The target is an HTH tetR-type domain-containing protein from Halieaceae, possibly a single domain of it.

Target sequence: MDKPKGNAREDILNTAERLFAENGIQNVSLREINAEAGYSAAALHYHFRSRDGLLEALLLKRQEPVMTLRAELLQPLQEERRPSVESLAEALVMPFAHPILNDPETGLTAVKFLFRAYVEQSHHGQIRKTTERSLKTFEPLLARALPDLDQTRRRSRWLLATELTFQGLANMDAIMALSKQSHARKSREQYVQTLITFIAGGLRYRG

Starting nanobody, numbered sequentially along the chain: QVQLQESGGGLVQAGGSLRLSCAASGNTSNIFSMGWYRQAPGKEREFVAAIMRSGNASYADSVKGRFTISRDNAKNTVYLQMNSLKPEDTAVYYCASGAKKYWGQGTQVTVSS

Modelled complex:
Amino acid sequence: MDKPKGNAREDILNTAERLFAENGIQNVSLREINAEAGYSAAALHYHFRSRDGLLEALLLKRQEPVMTLRAELLQPLQEERRPSVESLAEALVMPFAHPILNDPETGLTAVKFLFRAYVEQSHHGQIRKTTERSLKTFEPLLARALPDLDQTRRRSRWLLATELTFQGLANMDAIMALSKQSHARKSREQYVQTLITFIAGGLRYRG
Amino acid sequence: QVQLQESGGGLVQAGGSLRLSCAASGNTSNIFSMGWYRQAPGKEREFVAAIMRSGNASYADSVKGRFTISRDNAKNTVYLQMNSLKPEDTAVYYCASGAKKYWGQGTQVTVSS
Repeated sequence: MDKPKGNAREDILNTAERLFAENGIQNVSLREINAEAGYSAAALHYHFRSRDGLLEALLLKRQEPVMTLRAELLQPLQEERRPSVESLAEALVMPFAHPILNDPETGLTAVKFLFRAYVEQSHHGQIRKTTERSLKTFEPLLARALPDLDQTRRRSRWLLATELTFQGLANMDAIMALSKQSHARKSREQYVQTLITFIAGGLRYRG
Repeated sequence: QVQLQESGGGLVQAGGSLRLSCAASGNTSNIFSMGWYRQAPGKEREFVAAIMRSGNASYADSVKGRFTISRDNAKNTVYLQMNSLKPEDTAVYYCASGAKKYWGQGTQVTVSS
């Protein structure tokens, strides 16, 4: 019936994540997830109850570490009268990048899934709540870091920085291959630093 | 679980220097920011400085230009170089994680006039 392997809940989550990352959330059915994972509909129902329950569990699994690391990076910036734009860009990017640097297969799949969710669920659900929370958290810090830039420009640049974060990380290996870089950890670390620096430049540009 | 251990506190005359150290041990893999807070008698604990694993540093306005935070990632150790010390820098200095989840026991710094 169900395959007798480790943690069935985790196996279903990992299979769903990979399929969502590869094909888009709207294009993957529960039947496809069950077939690929090797578990029955009953097993999926037991752990998640529904497709929405599965999606919510996966989102929480991947968003919780992001929020935790972001809080750590932002805490000292809350204390500073004029935080640096570089530190804000790191707090945006590194929480998504860290899983990739630690375990590229798992981390890239997670970021690709989150990017699919960001694109497909931008108006409703958990992704909208997370995006609004991020804006609320970063906006007062950005205002202090960029006091000469009006609120509309700060907000639009931050939203563009968020877009680039997802695309820059999700497409990291393809971009690095086009520039003839290996996929070694040091090369990925350098790429992430380049992405952070590029985003910081865009945020503070005065043209 | 993470343990933070401070050292390097002491008594110094105004204008002098001290270097504080904070060594982190235990499960440190998810700690990306470490820093220093201080508490003078009868006052609230206040931020001094923090440094990300990347080397990006943050400082309170009151210590900018006088204090320098650095880290040695191989030793999981963060340092606070305190120059041009003033009597108002007298406090117990605490090492903390960036989200204030973990705290050291504190080290006393006393600056005599």

The structures and binding effects described here all come from computation, not from experiments.

The A50G + N56P mutant seemingly had far lower predicted affinity than the starting design. In the nanobody's CDR2 loop, A50 had rested against the target's P76, and N56 had hydrogen-bonded to its E90. Glycine removes the methyl group, while proline cannot donate a hydrogen bond and constrains the backbone. Either could explain why the mutant could not be placed reliably on the target.

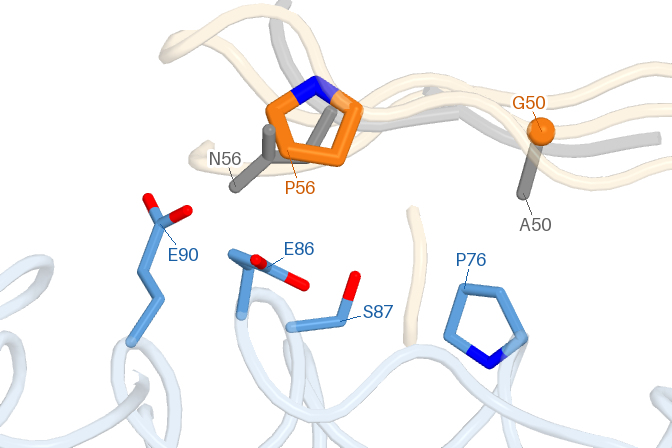
A50G + N56P near the target's P76 and E90, with old side chains gray, new ones orange and target residues blue. The close-ups each come from a single predicted structure, whose polar contacts are dashed; the description keeps to bonds found in a majority of the models.

For G98P + A99L, in CDR3, essentially no effect on affinity was expected. Position 98 stayed at the fringe of the interface. Leucine at 99 lay against the target's A71 and Q75 instead of E72, while the nanobody's K100 shifted from Q75 to E72. Contacts appeared to be traded rather than added, and the starting sequence remained the working design.

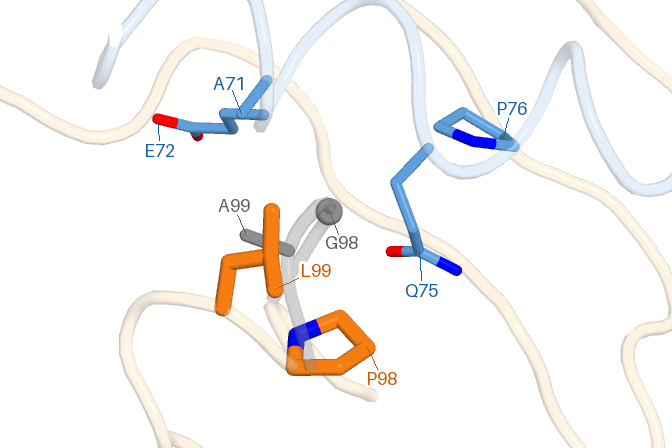
G98P + A99L beside the target's A71, E72 and Q75.

The outcome of F32D + S58V was a large predicted loss of binding. In CDR1, F32 had leaned on the target's L69 and H98, with its backbone hydrogen-bonded to E72, and in CDR2, S58 had hydrogen-bonded to the target's E80. No dependable complex emerged. Aspartate puts a negative charge near a leucine and a glutamate, and valine lacks serine's hydroxyl, so both swaps were plausible culprits.

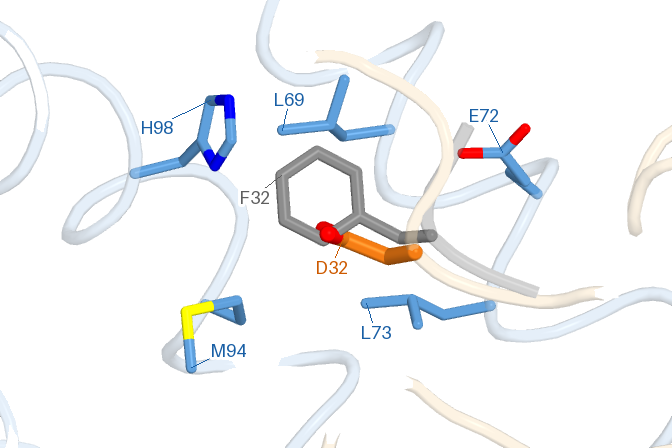
The F32D swap near the target's L69, E72 and H98.

The I31F + M52F mutant appeared in the model to bind more tightly, and it became the working design. Position 31, in CDR1, only grazed the target's E72 with either side chain. In CDR2, phenylalanine at 52 kept methionine's contacts with the target's L73, S87 and E90 and also reached L77. A broad ring covering both leucines is the likelier source of the gain, though the swaps were not tested separately.

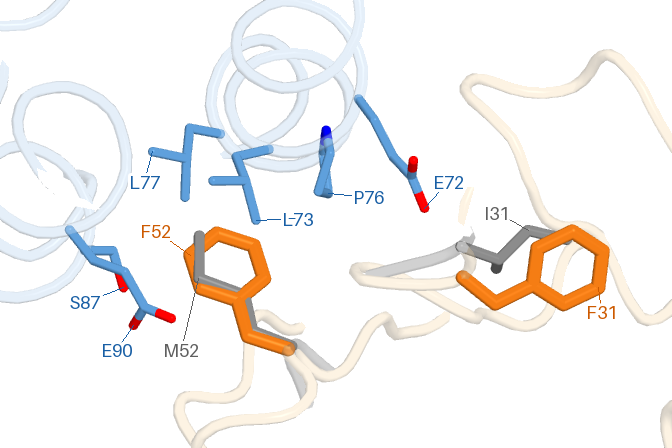
I31F + M52F with the target's E72, L73, L77, S87 and E90.

The predicted effect of N56K on affinity was strongly detrimental. Lysine might seem a natural partner for the target's E90, but the model found no convincing way to dock this mutant. Asparagine's short amide probably makes its hydrogen bond at a distance that a long, flexible lysine matches poorly.

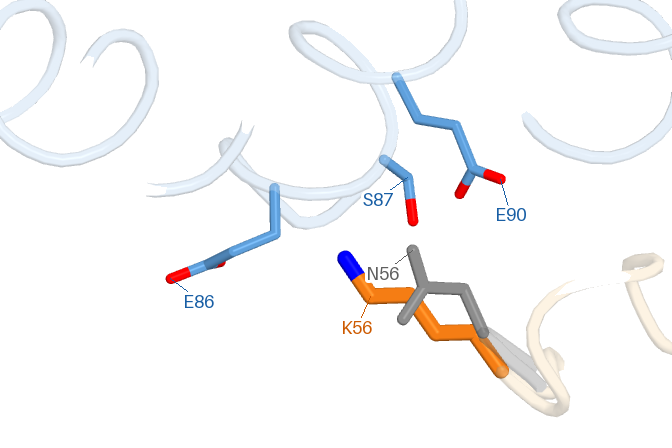
N56K near the target's E86, S87 and E90.

S54T resulted in a large loss of computed binding. The nanobody's S54, also in CDR2, had made its own hydrogen bond to the target's E90, and with threonine the binding position became uncertain. Threonine keeps the hydroxyl, so its extra methyl group may have crowded the site or turned that hydroxyl away.

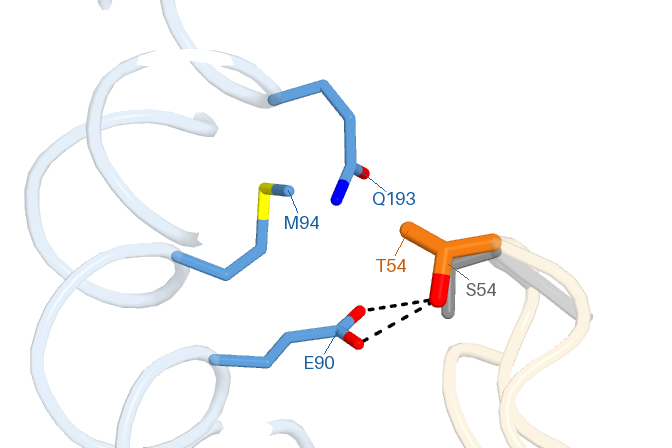
S54T near the target's E90, M94 and Q193.

With G98Q + A99L, predicted affinity looked far lower than the working design's, and no trustworthy complex formed. G98 had only brushed the target's E72, while A99 lay against its Q75. Leucine at 99 had been tolerated alongside proline, which casts suspicion on the glutamine. However, the working design had also changed since then, and the contacts do not settle the cause.

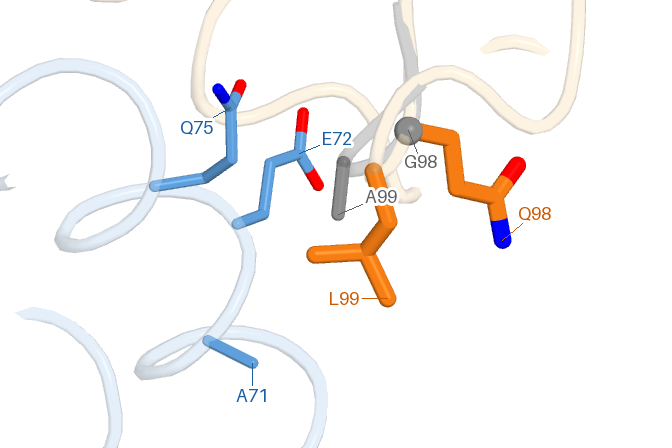
G98Q + A99L laid onto the earlier design's pose, near the target's A71, E72 and Q75.

For S58D, the expected effect on affinity was severely detrimental. Serine had both nestled against the target's E80 and hydrogen-bonded to it. Aspartate would put one carboxylate beside another, and the resulting repulsion probably explains why the mutant had no well-defined position on the target.

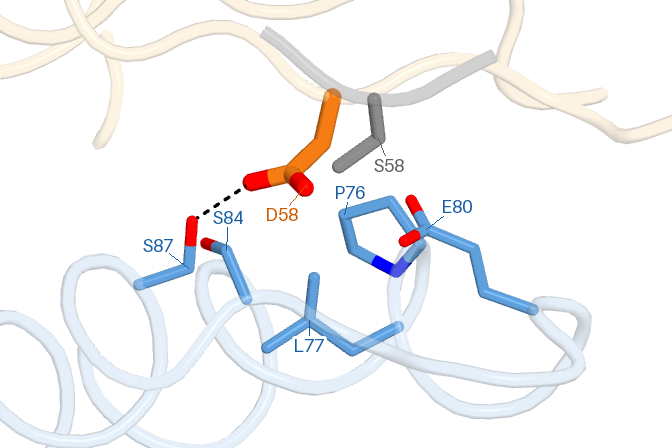
S58D near the target's P76, L77 and E80.

The modelled outcome of F32T + K100G was a steep drop in binding. Threonine took away the ring that had covered the target's L69 and H98, and glycine removed the CDR3 side chain that had lain along its Q75. The mutant could not be docked with confidence, and either loss might have been responsible.

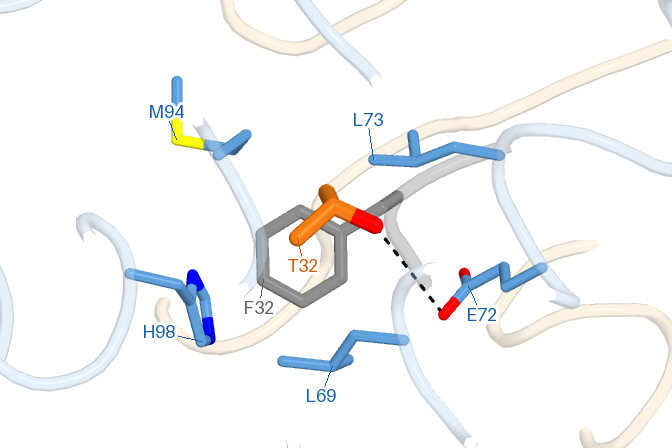
The F32T swap near the target's L69, E72 and H98.

The S33T mutant seemingly had far higher predicted affinity, and it became the working design. Serine at this CDR1 position had sat against the target's E72 and hydrogen-bonded to it through the backbone. Threonine kept both interactions, added a side-chain hydrogen bond to E72 and touched the target's L73. Its methyl group probably filled a small gap while steadying the hydroxyl.

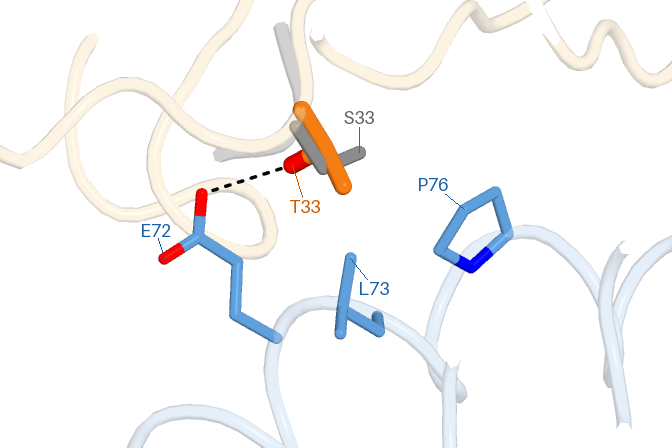
S33T beside the target's E72, L73 and P76.

The computed effect of F31I + F32Y on affinity was beneficial, and both swaps were carried forward. Position 31 returned to its original isoleucine and still only skimmed the target's E72. Tyrosine at 32 preserved the ring contacts with the target's L69 and H98 and the backbone bond to E72, and it gained a hydrogen bond to H98. That bond is the most plausible explanation, although the two swaps came together.

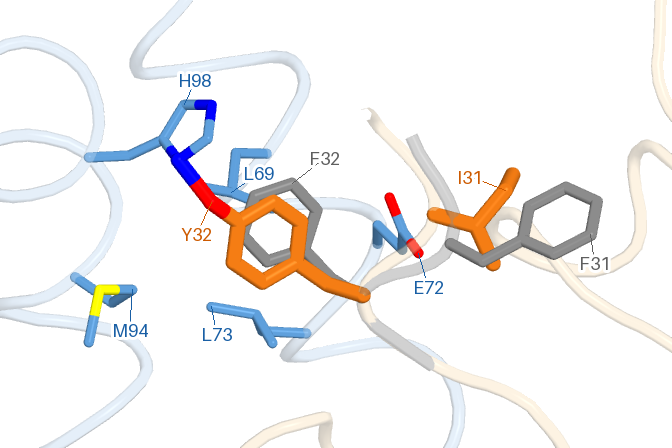
F31I + F32Y with the target's L69, E72 and H98.

N30S + A99T led to a predicted loss of binding. In CDR1, N30 had lightly touched the target's E72 and H98, whereas serine reached only E72. Threonine at 99 kept alanine's contact with E72 but lost the one with Q75. Both swaps thinned the edge of the interface, which may account for the decline.

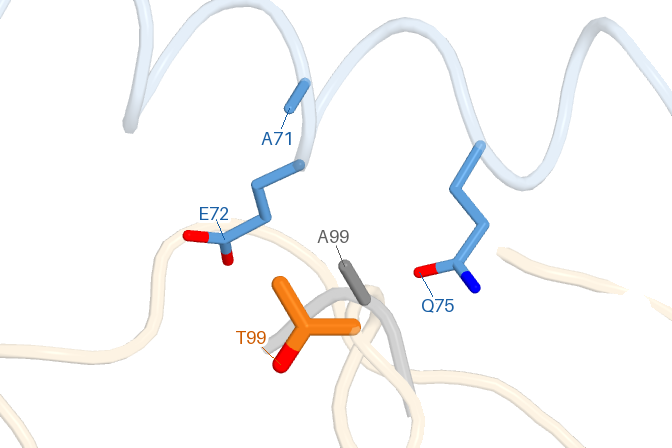
The A99T swap near the target's A71, E72 and Q75.

The S58V + Y59F mutant appeared to have lower computed affinity than the working design. Valine settled against the target's P76, L77 and E80, but the hydrogen bonds to E80 from S58 and from the Y59 backbone both disappeared. Nearby, the nanobody's F52 lost touch with the target's L77 and S87, while N56 gained a hydrogen bond to S87. The new contacts apparently did not make up for those surrendered.

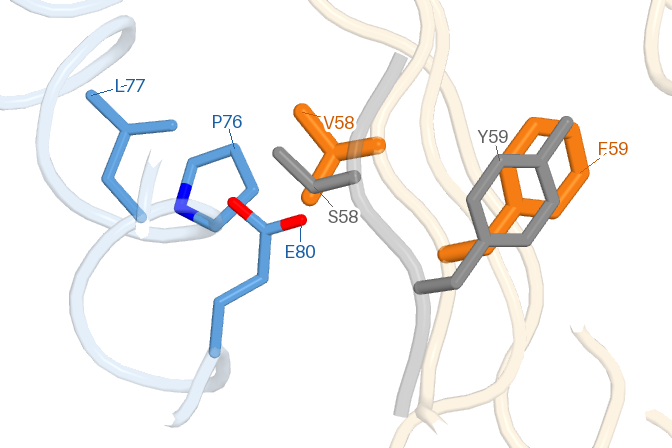
S58V + Y59F beside the target's P76, L77 and E80.

For R53L + N56L, the predicted effect on affinity was strongly detrimental. In CDR2, R53 had just reached the target's H98, and leucine there made no lasting contact. Leucine at 56 lay against the target's E86, S87 and E90 but could not hydrogen-bond to E90. A greasy side chain on this polar patch probably hurt, as might losing a positive charge near so acidic a surface.

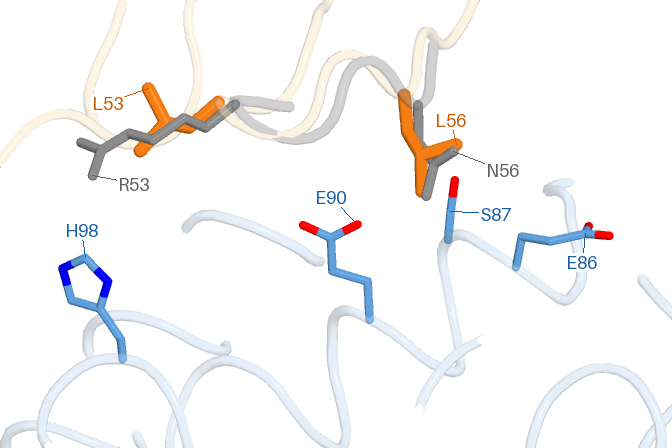
R53L + N56L with the target's E86, S87, E90 and H98.

The outcome of Y32N + F52V was a large predicted loss of binding. Asparagine at 32 kept the contact with the target's L69 and the backbone bond to E72, but no longer engaged H98. Valine at 52 touched only L73, giving up L77, S87 and E90. Both side chains seemed too short to span the surfaces that the rings had covered.

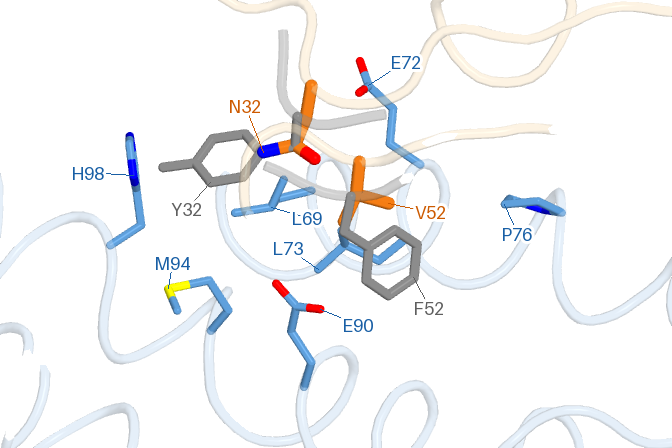
Y32N + F52V with the target's L69, L73, E90 and H98.

The T33Y mutant seemingly had far lower modelled affinity than the working design. Threonine had fitted closely against the target's E72 and bonded to it through the backbone, whereas tyrosine left the complex without a reliable arrangement. A site that accepted serine and favored threonine probably had no room for a ring.

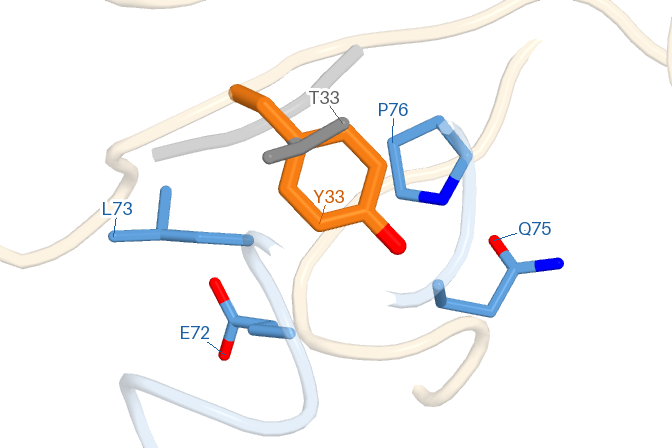
T33Y near the target's E72, L73, Q75 and P76.

The best design overall carried F32Y + S33T + M52F. It was predicted to bind far better than the starting nanobody, with a confidently modelled interface.

Final sequence: QVQLQESGGGLVQAGGSLRLSCAASGNTSNIYTMGWYRQAPGKEREFVAAIFRSGNASYADSVKGRFTISRDNAKNTVYLQMNSLKPEDTAVYYCASGAKKYWGQGTQVTVSS

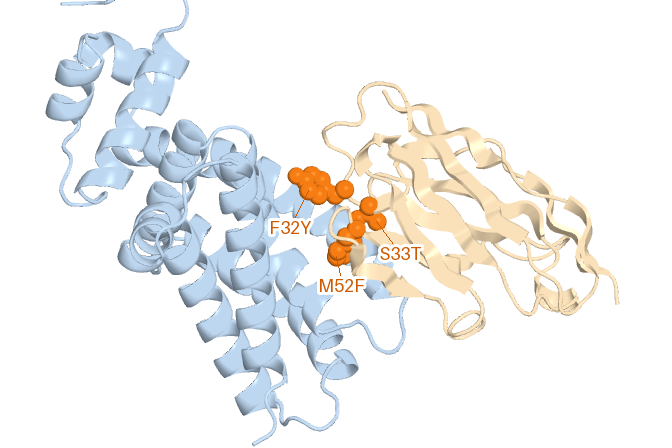
The whole final complex, with the target pale blue, the nanobody pale orange and the side chains that differ from the start as orange spheres.

Against this largely helical, glutamate-rich surface, the predictions favor aromatic rings at two nanobody positions: tyrosine at 32, to cover the target's L69 and hydrogen-bond to its H98, and phenylalanine at 52, to span its L73, L77, S87 and E90. Position 33 does best with a compact threonine against the target's E72. Its backbone bond and close fit persisted in the final model, although its side-chain hydrogen bond and L73 contact did not.

The predictions also favor small, neutral hydrogen-bond donors facing the target's glutamates: S54 and N56 for E90, and S58, helped by the Y59 backbone, for E80. Around this core, the final model has the nanobody's F47 and A50 against the target's P76, A99 against E72 and Q75, and Y37 hydrogen-bonded to Q75. Salt bridges join the nanobody's D61 and K100 to the target's R81 and E79, respectively. None of these supporting positions was tested alone.

The changes to avoid, going by the predictions, are a ring at 33, a negative charge at 58, lysine at 56 and even one extra methyl at 54. Mutants that shrank the rings at 32 or 52, or put hydrophobic side chains at 56 or 58, also fared worse, though always with a second swap present.